# Reshaping a minibinder against MraZ

Our target was the transcriptional regulator MraZ, from Gammaproteobacteria.

Target sequence: MFRGYDELTMDAKGRIGLPTRYHDRVLAECQGKFVLTVDLREPCLVLYPLTEWEGIEARFNALPGSNPAIAMLKRRILGYATEISLDSAGRFLISPELRQFARLDKHVVLAGQGKKCEIWLKATWDALQAQILAEDFSAADLAQAIDTLAL

Starting minibinder: SKEELKKVREDVKEEYKKAKEKLEKGELTERQAQNINVGLASELEDLYYDLGSPAGEKWKKKQVKTLKEFFEFLKEVEEALEEIEKLLNQ

Co-folded model of the target and the binder:
């Protein structure tokens, strides 16, 4: 469902607007309700429709509670998880803690990742895109990923 | 403080100028204009709120679908920036 990226402006209160092309589907599918949390590896935020989040949470709850690595992952991802709702203008608030985690300023990128979105500082996003374009595709790991996807 | 609000207004004015220039050059898609519209409207709502003006409420729901609507929206943004400047200089 979520694909492409959008350059957005965060207002002084920490709100950004979900791109209008998503509004009808998210209102129909999750009543405009999401969970916002952190990414496991990247310095970005992850926005899940509430319905997708419930599936993720169920999978976490099914994992062995005694596994220390799983406990650490839960503390990070579930610990930052905040329910949010779109306002009447299609905006949502990013808490100060989450803004600090991703080092957000007024210029952000919302990147579609299929069933979820990522929220990046624009400067970090641009640097990452420049790094990918400079990447040597003959590297073994990257070449295998490209072949697997038949690209 | 009023000095912080003056800086915010100048940042919004710069974003308005960039959006106007792109529109005049035919460089905006409707998708891009819709995103800029929401951002500018949200920032103006905040500025009016911080100045204690009720005018901010009309900005809460300003959404555009077409580039023609975005052109008219940018005229409203320019007027609002002038009004806010007057409020900041009182």
């Amino acid at each position: 469902m979520f694909r492409g990226y959008d350059e957005l402006t965060m207002d002084a209160k920490g709100r950004i607007g979900l791109p209008t092309r998503y509004h009808d589907r998210v209102l129909a599918e999750c009543q405009g309700k999401f969970v916002l949390t952190v990414d496991l590896r990247e310095p970005c935020l992850v926005l899940y429709p509430l319905t997708e989040w419930e599936g993720i949470e169920a999978r976490f709850n099914a994992l062995p509670g005694s596994n220390p690595a799983i406990a650490m992952l839960k503390r990070r991802i579930l610990g930052y998880a905040t329910e949010i709702s779109l306002d009447s203008a299609g905006r949502f608030l990013i808490s100060p803690e989450l803004r600090q985690f991703a080092r957000l300023d007024k210029h952000v990128v919302l990147a579609g990742q299929g069933k979820k979105c990522e929220i990046w500082l624009k400067a970090t996003w641009d640097a990452l895109q420049a790094q990918i374009l400079a990447e040597d595709f003959s590297a073994a790991d990257l070449a295998q990923a490209i072949d697997t996807l038949a690209l | 403080s009023k000095e912080e609000l003056k800086k915010v207004r100048e940042d919004v004015k710069e974003e308005y100028k960039k959006a106007k220039e792109k529109l005049e050059k035919g460089e905006l898609t409707e998708r891009q204009a819709q995103n800029i519209n929401v951002g500018l409207a949200s920032e103006l709502e905040d500025l009016y709120y911080d100045l204690g003006s009720p005018a901010g409420e009309k900005w809460k729901k300003k959404q555009v679908k077409t580039l023609k609507e975005f052109f008219e929206f940018l005229k409203e943004v320019e007027e609002a920036l002038e009004e806010i400047e007057k409020l900041l200089n009182q």

Every structure here, and every verdict on whether a substitution strengthened, weakened or preserved binding, was computed rather than measured.

## Helix 2 and the target's charged surface

We began with N35R/E43D, both on the binder's helix 2, and this mutant scored far below the starting design. Binder N35 had hydrogen-bonded to target D6 and rested against L8, while binder E43 had lain against target D11 and formed a salt bridge with K106. The mutant could not be placed reliably, and this result alone could not divide the blame.

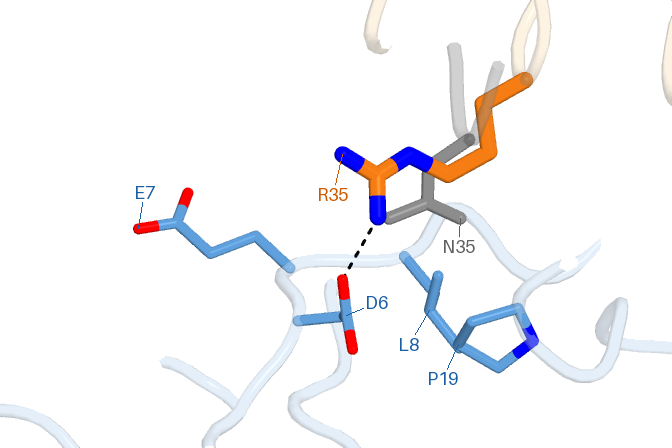
N35R near target D6, E7, L8 and P19, with the old side chain gray, the new one orange and the target's residues blue. Throughout, dashed lines are the polar contacts of just the one model drawn; some don't hold up in repeat predictions, and the text doesn't count them.

E43D on its own was predicted to be harmful, though less so than the pair. The aspartate still met target D11, but the salt bridge to target K106 was gone. In this setting, a side chain one carbon shorter apparently fell short of the lysine.

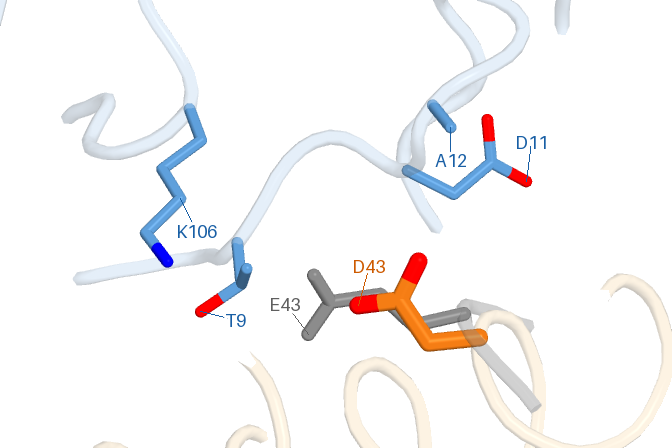
E43D beside target T9, D11, A12 and K106.

Farther along the helix, Y49F was predicted to be harmless, but no improvement. Tyrosine and phenylalanine both just grazed target K13, so the hydroxyl seemed to contribute little. The starting design remained the parent sequence.

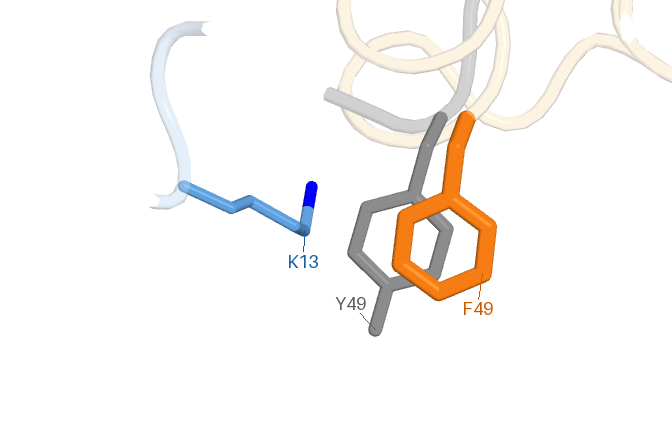
Y49F beside target K13.

D46P scored about level with the parent sequence and was not kept. Binder D46 had formed salt bridges with target K13 and R15 and a hydrogen bond to the A12 backbone, whereas proline made no lasting contact. Why was there no penalty? The aspartate had also pressed against the negatively charged target D11, and that repulsion may have offset its favorable bonds.

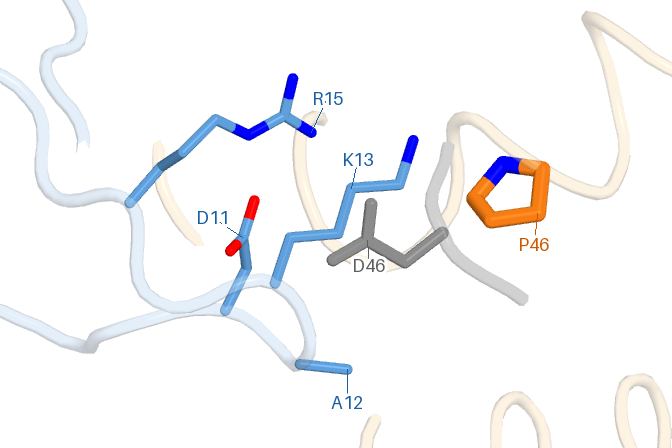
D46P with target D11, A12, K13 and R15.

With N35V, the design was far less likely to bind, by the model, and no dependable complex emerged. Valine offered a nonpolar surface for target L8, but nothing to replace the asparagine's hydrogen bond to target D6. That loss was a plausible cause, as was valine's poor fit to helices.

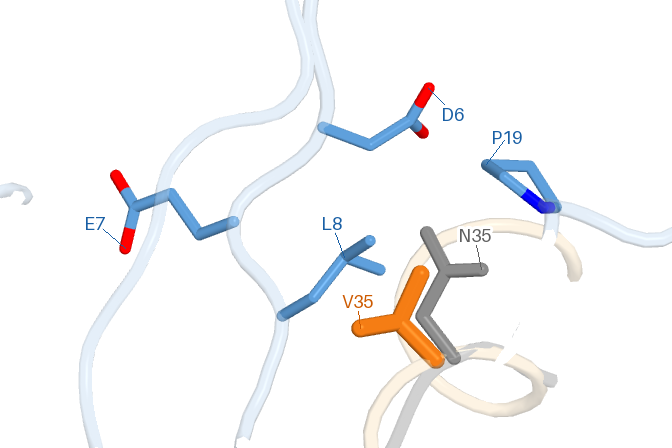
N35V laid onto the earlier design's pose, with target D6, E7, L8 and P19.

The charge reversal E45R was expected to reduce affinity sharply. Binder E45 had formed salt bridges with target R15 and R91, and the mutant had no trustworthy placement. An arginine facing those arginines presumably turned attraction into repulsion.

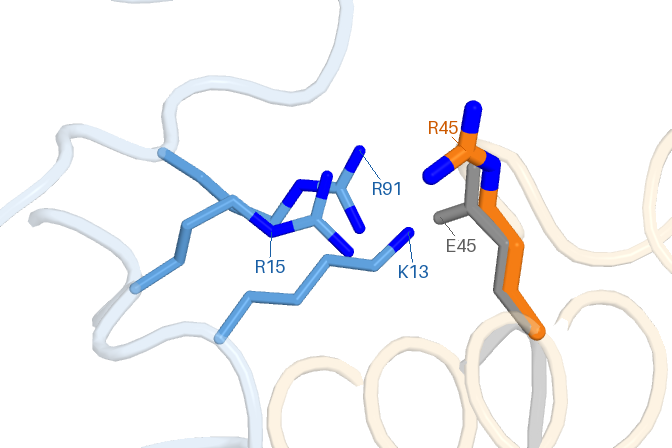
E45R laid onto the earlier design's pose, with target K13, R15 and R91.

## The two ends of helix 2

R31Y, near the start of the helix, left predicted binding about unchanged and was set aside. Binder R31 had paired with target D6 and hydrogen-bonded to the Y5 backbone, but it had also leaned on the positively charged target R21. Tyrosine kept only the contact with R21, so the lost bonds and the relieved repulsion may have balanced out.

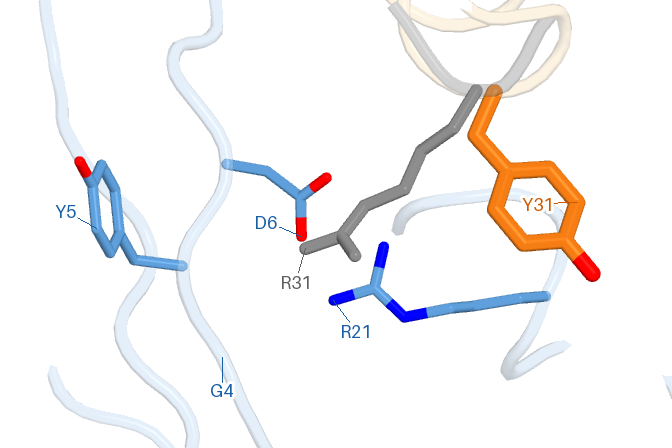
R31Y with target G4, Y5, D6 and R21.

R31G/Y49E changed both ends of the helix and was predicted to boost binding. Glycine gave up the arginine's contacts, while binder E49 formed a salt bridge with target K13, which tyrosine had only brushed. That new charge pair was an appealing explanation, but neither substitution was tested alone. Both were carried forward in the new parent sequence.

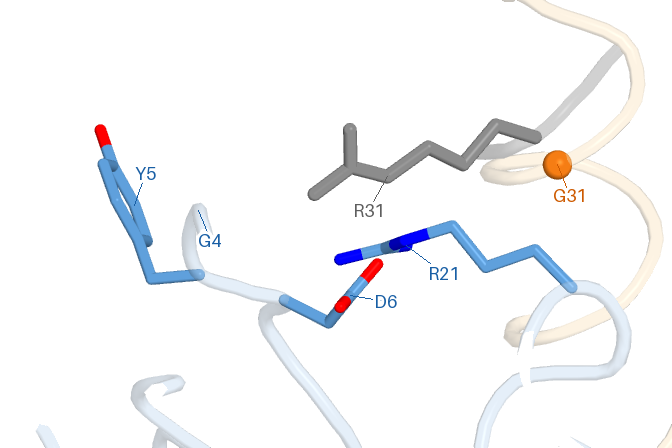
R31G with target G4, Y5, D6 and R21.

## Around target D11 and K106

N35M/D46Y, again on helix 2, was predicted to diminish binding greatly, and the mutant found no convincing position on the target. Methionine removed the amide that had bonded to target D6, and tyrosine removed the charge that had paired with target K13 and R15. The result echoed N35V, although the bulky ring at binder position 46 could also have contributed.

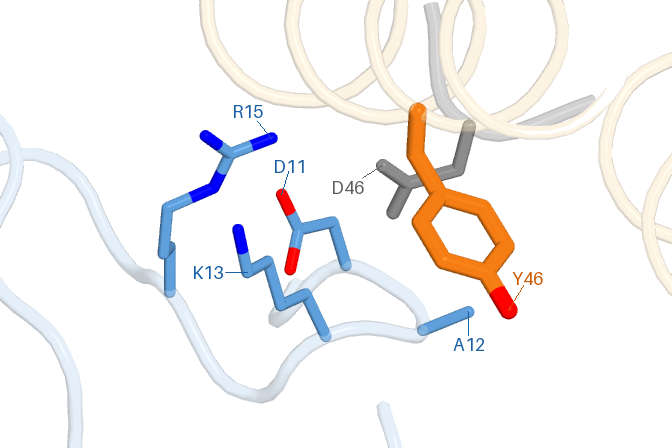
D46Y with target D11, A12, K13 and R15.

E43D came up again, now alongside G31 and E49 in the binder, and scored far below the parent sequence. The glutamate had lain against target T9 and D11 and paired with K106. With aspartate, the complex was too uncertain to read, so the contacts could not tell us why the penalty had grown.

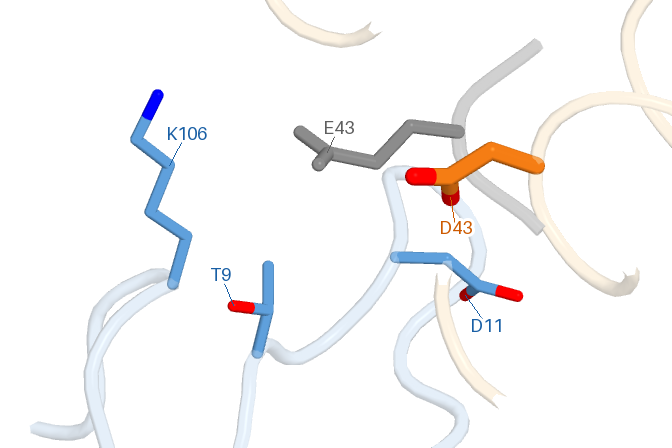
E43D beside target T9, D11 and K106.

E43R/Q63L was predicted to be very harmful, leaving no reliable arrangement to inspect. Arginine put a positive charge where glutamate had paired with target K106, which suggested repulsion. Binder Q63, in a loop, had only skimmed target S88 and A89, but its share of the loss could not be separated out.

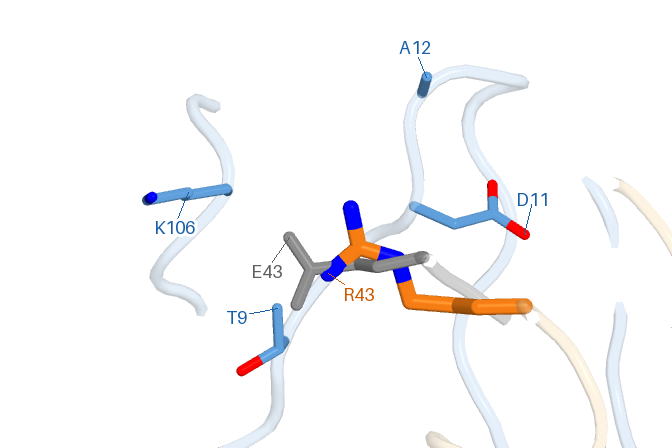
E43R beside target T9, D11, A12 and K106.

What about an uncharged side chain? E43L was about as likely to bind as the parent sequence, by the model, and was not adopted. Leucine stayed against target T9 and D11, while target K106 lost its salt bridges to binder positions 43 and 15. Those pairings therefore looked dispensable here, perhaps because leucine preserved the packing without placing an acid near target D11.

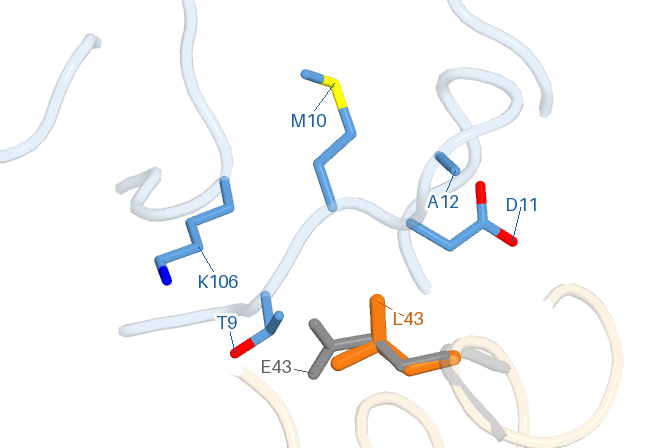
E43L beside target T9, M10, D11, A12 and K106.

## Helix 2 near target T20, R91 and T9

Q34N was expected to reduce affinity. Binder Q34 had sat against target T20, and asparagine hardly reached it. Because the amide group was retained, the loss probably came from the shorter side chain.

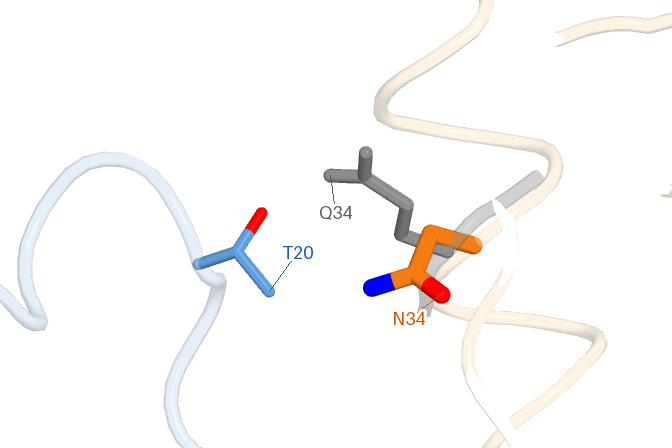
Q34N beside target T20.

E15I/V38L, spanning helices 1 and 2, scored far below the parent sequence. Binder position 15 traded its salt bridge with target K106 for contact with T9. Binder V38 had nestled against target R91, whereas leucine only grazed L18, T20 and A89.

The changes spread: binder E43 also lost target K106 and gained a hydrogen bond to the A12 backbone, while binder V8 came against that same alanine. This suggested a shifted interface whose new contacts did not repay the old ones, though either substitution could have been responsible.

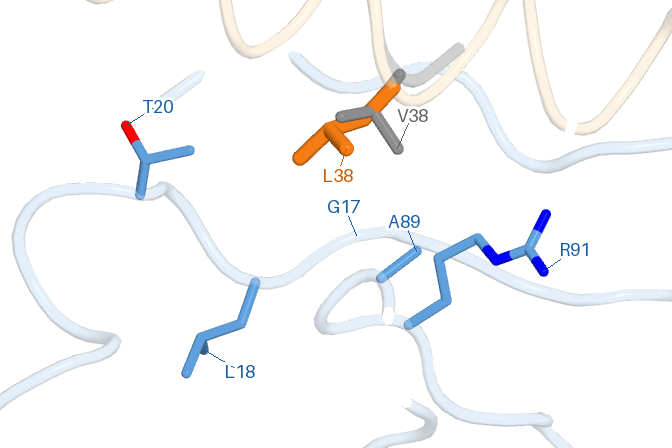
V38L with target G17, L18, T20, A89 and R91.

V38F/I84L was predicted to diminish binding. The phenylalanine lay against target G17, T20 and H23 in place of valine's contact with R91, while binder position 84, on helix 4, made no steady contact before or after. Both larger residues at position 38 had thus lost target R91, hinting that compact valine fitted better, though neither was tested alone.

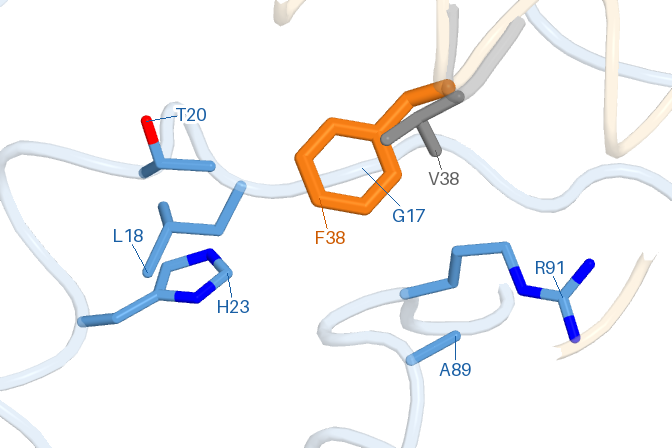
V38F with target G17, T20, H23 and R91.

One residue along, G39L made the design much less likely to bind, by the model. Binder G39 had been in light contact with target T9, and the mutant yielded no credible complex. Glycine's lack of a side chain may have let the helix approach the target strand, in a space too tight for leucine.

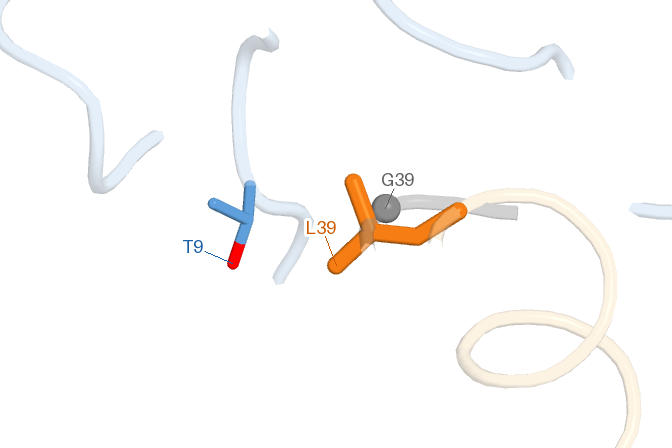
G39L beside target T9.

## The target loop from D11 to K13

D46I was expected to enhance affinity, and it joined R31G/Y49E in the parent sequence. Isoleucine gave up the aspartate's salt bridges to target K13 and R15 and its hydrogen bond to the A12 backbone, yet stayed against D11, A12 and K13. Binder E43 now bonded to that backbone instead.

The likely benefit was keeping the packing while removing a negative charge beside target D11. Recall that proline had removed the charge but also lost the packing, and had merely broken even.

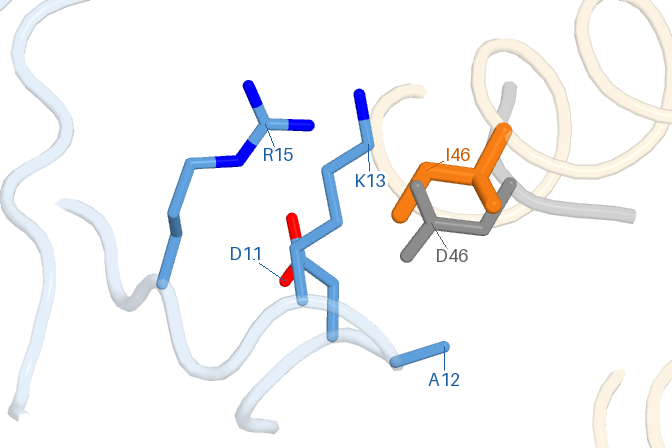
D46I with target D11, A12, K13 and R15.

E43D, this time with I46 in the binder, was predicted to be helpful and was kept. In this parent sequence, the glutamate had touched target D11 and bonded to the A12 backbone, but had no salt bridge with K106. Aspartate preserved those contacts and added the bridge. On helix 1, binder V8 settled against target A12 and the binder's own D11 against target K106, although binder K60, on helix 3, came near the like-charged target R91.

So a substitution twice predicted to hurt on its own now scored above its parent sequence. Isoleucine may have reseated the helix so that the shorter acid fitted.

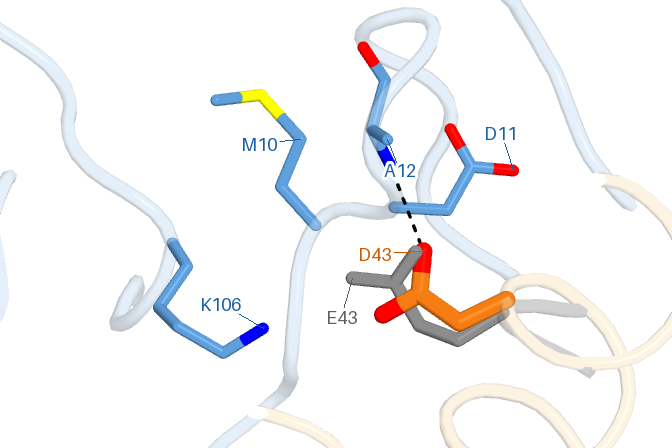
E43D beside target M10, D11, A12 and K106.

## The interface as a whole

The best design overall carried R31G/E43D/D46I/Y49E. It scored far above the start, and its interface was predicted with confidence.

Final minibinder: SKEELKKVREDVKEEYKKAKEKLEKGELTEGQAQNINVGLASDLEILYEDLGSPAGEKWKKKQVKTLKEFFEFLKEVEEALEEIEKLLNQ

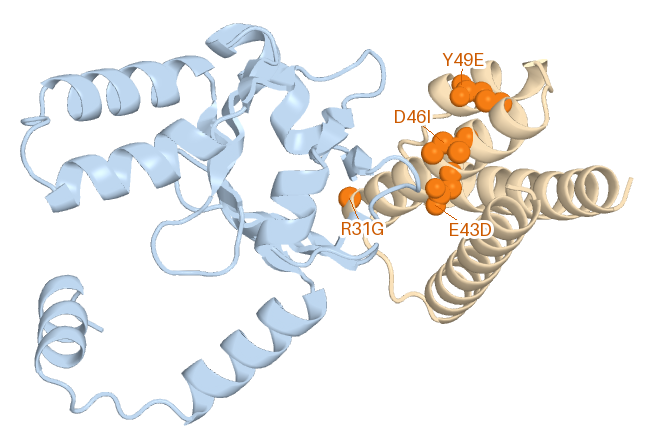
The whole final complex, with the target pale blue, the binder pale orange and the side chains that differ from the start as orange spheres.

What, then, did MraZ want from a binder? The predictions favored an interface carried by helix 2, with acids facing the target's basic residues: binder E45 against target R15 and R91, and binder E49 against target K13. They favored asparagine at binder position 35, bonded to target D6, and the reach of glutamine at 34, toward target T20. Small residues suited binder positions 38 and 39, where valine and glycine stayed. Binder S42 hydrogen-bonded to target D11 and R91, and binder E15 met target K106 and H107, but neither was probed by itself.

Against the target loop from D11 to K13, the predictions favored nonpolar isoleucine at binder position 46, with aspartate at 43 only once that isoleucine was present. Binder position 31 needed no target contact. The changes to avoid, by the model, were replacing binder N35, shortening Q34, adding bulk at 39 and probably 38, and putting a positive charge at 45 and probably 43.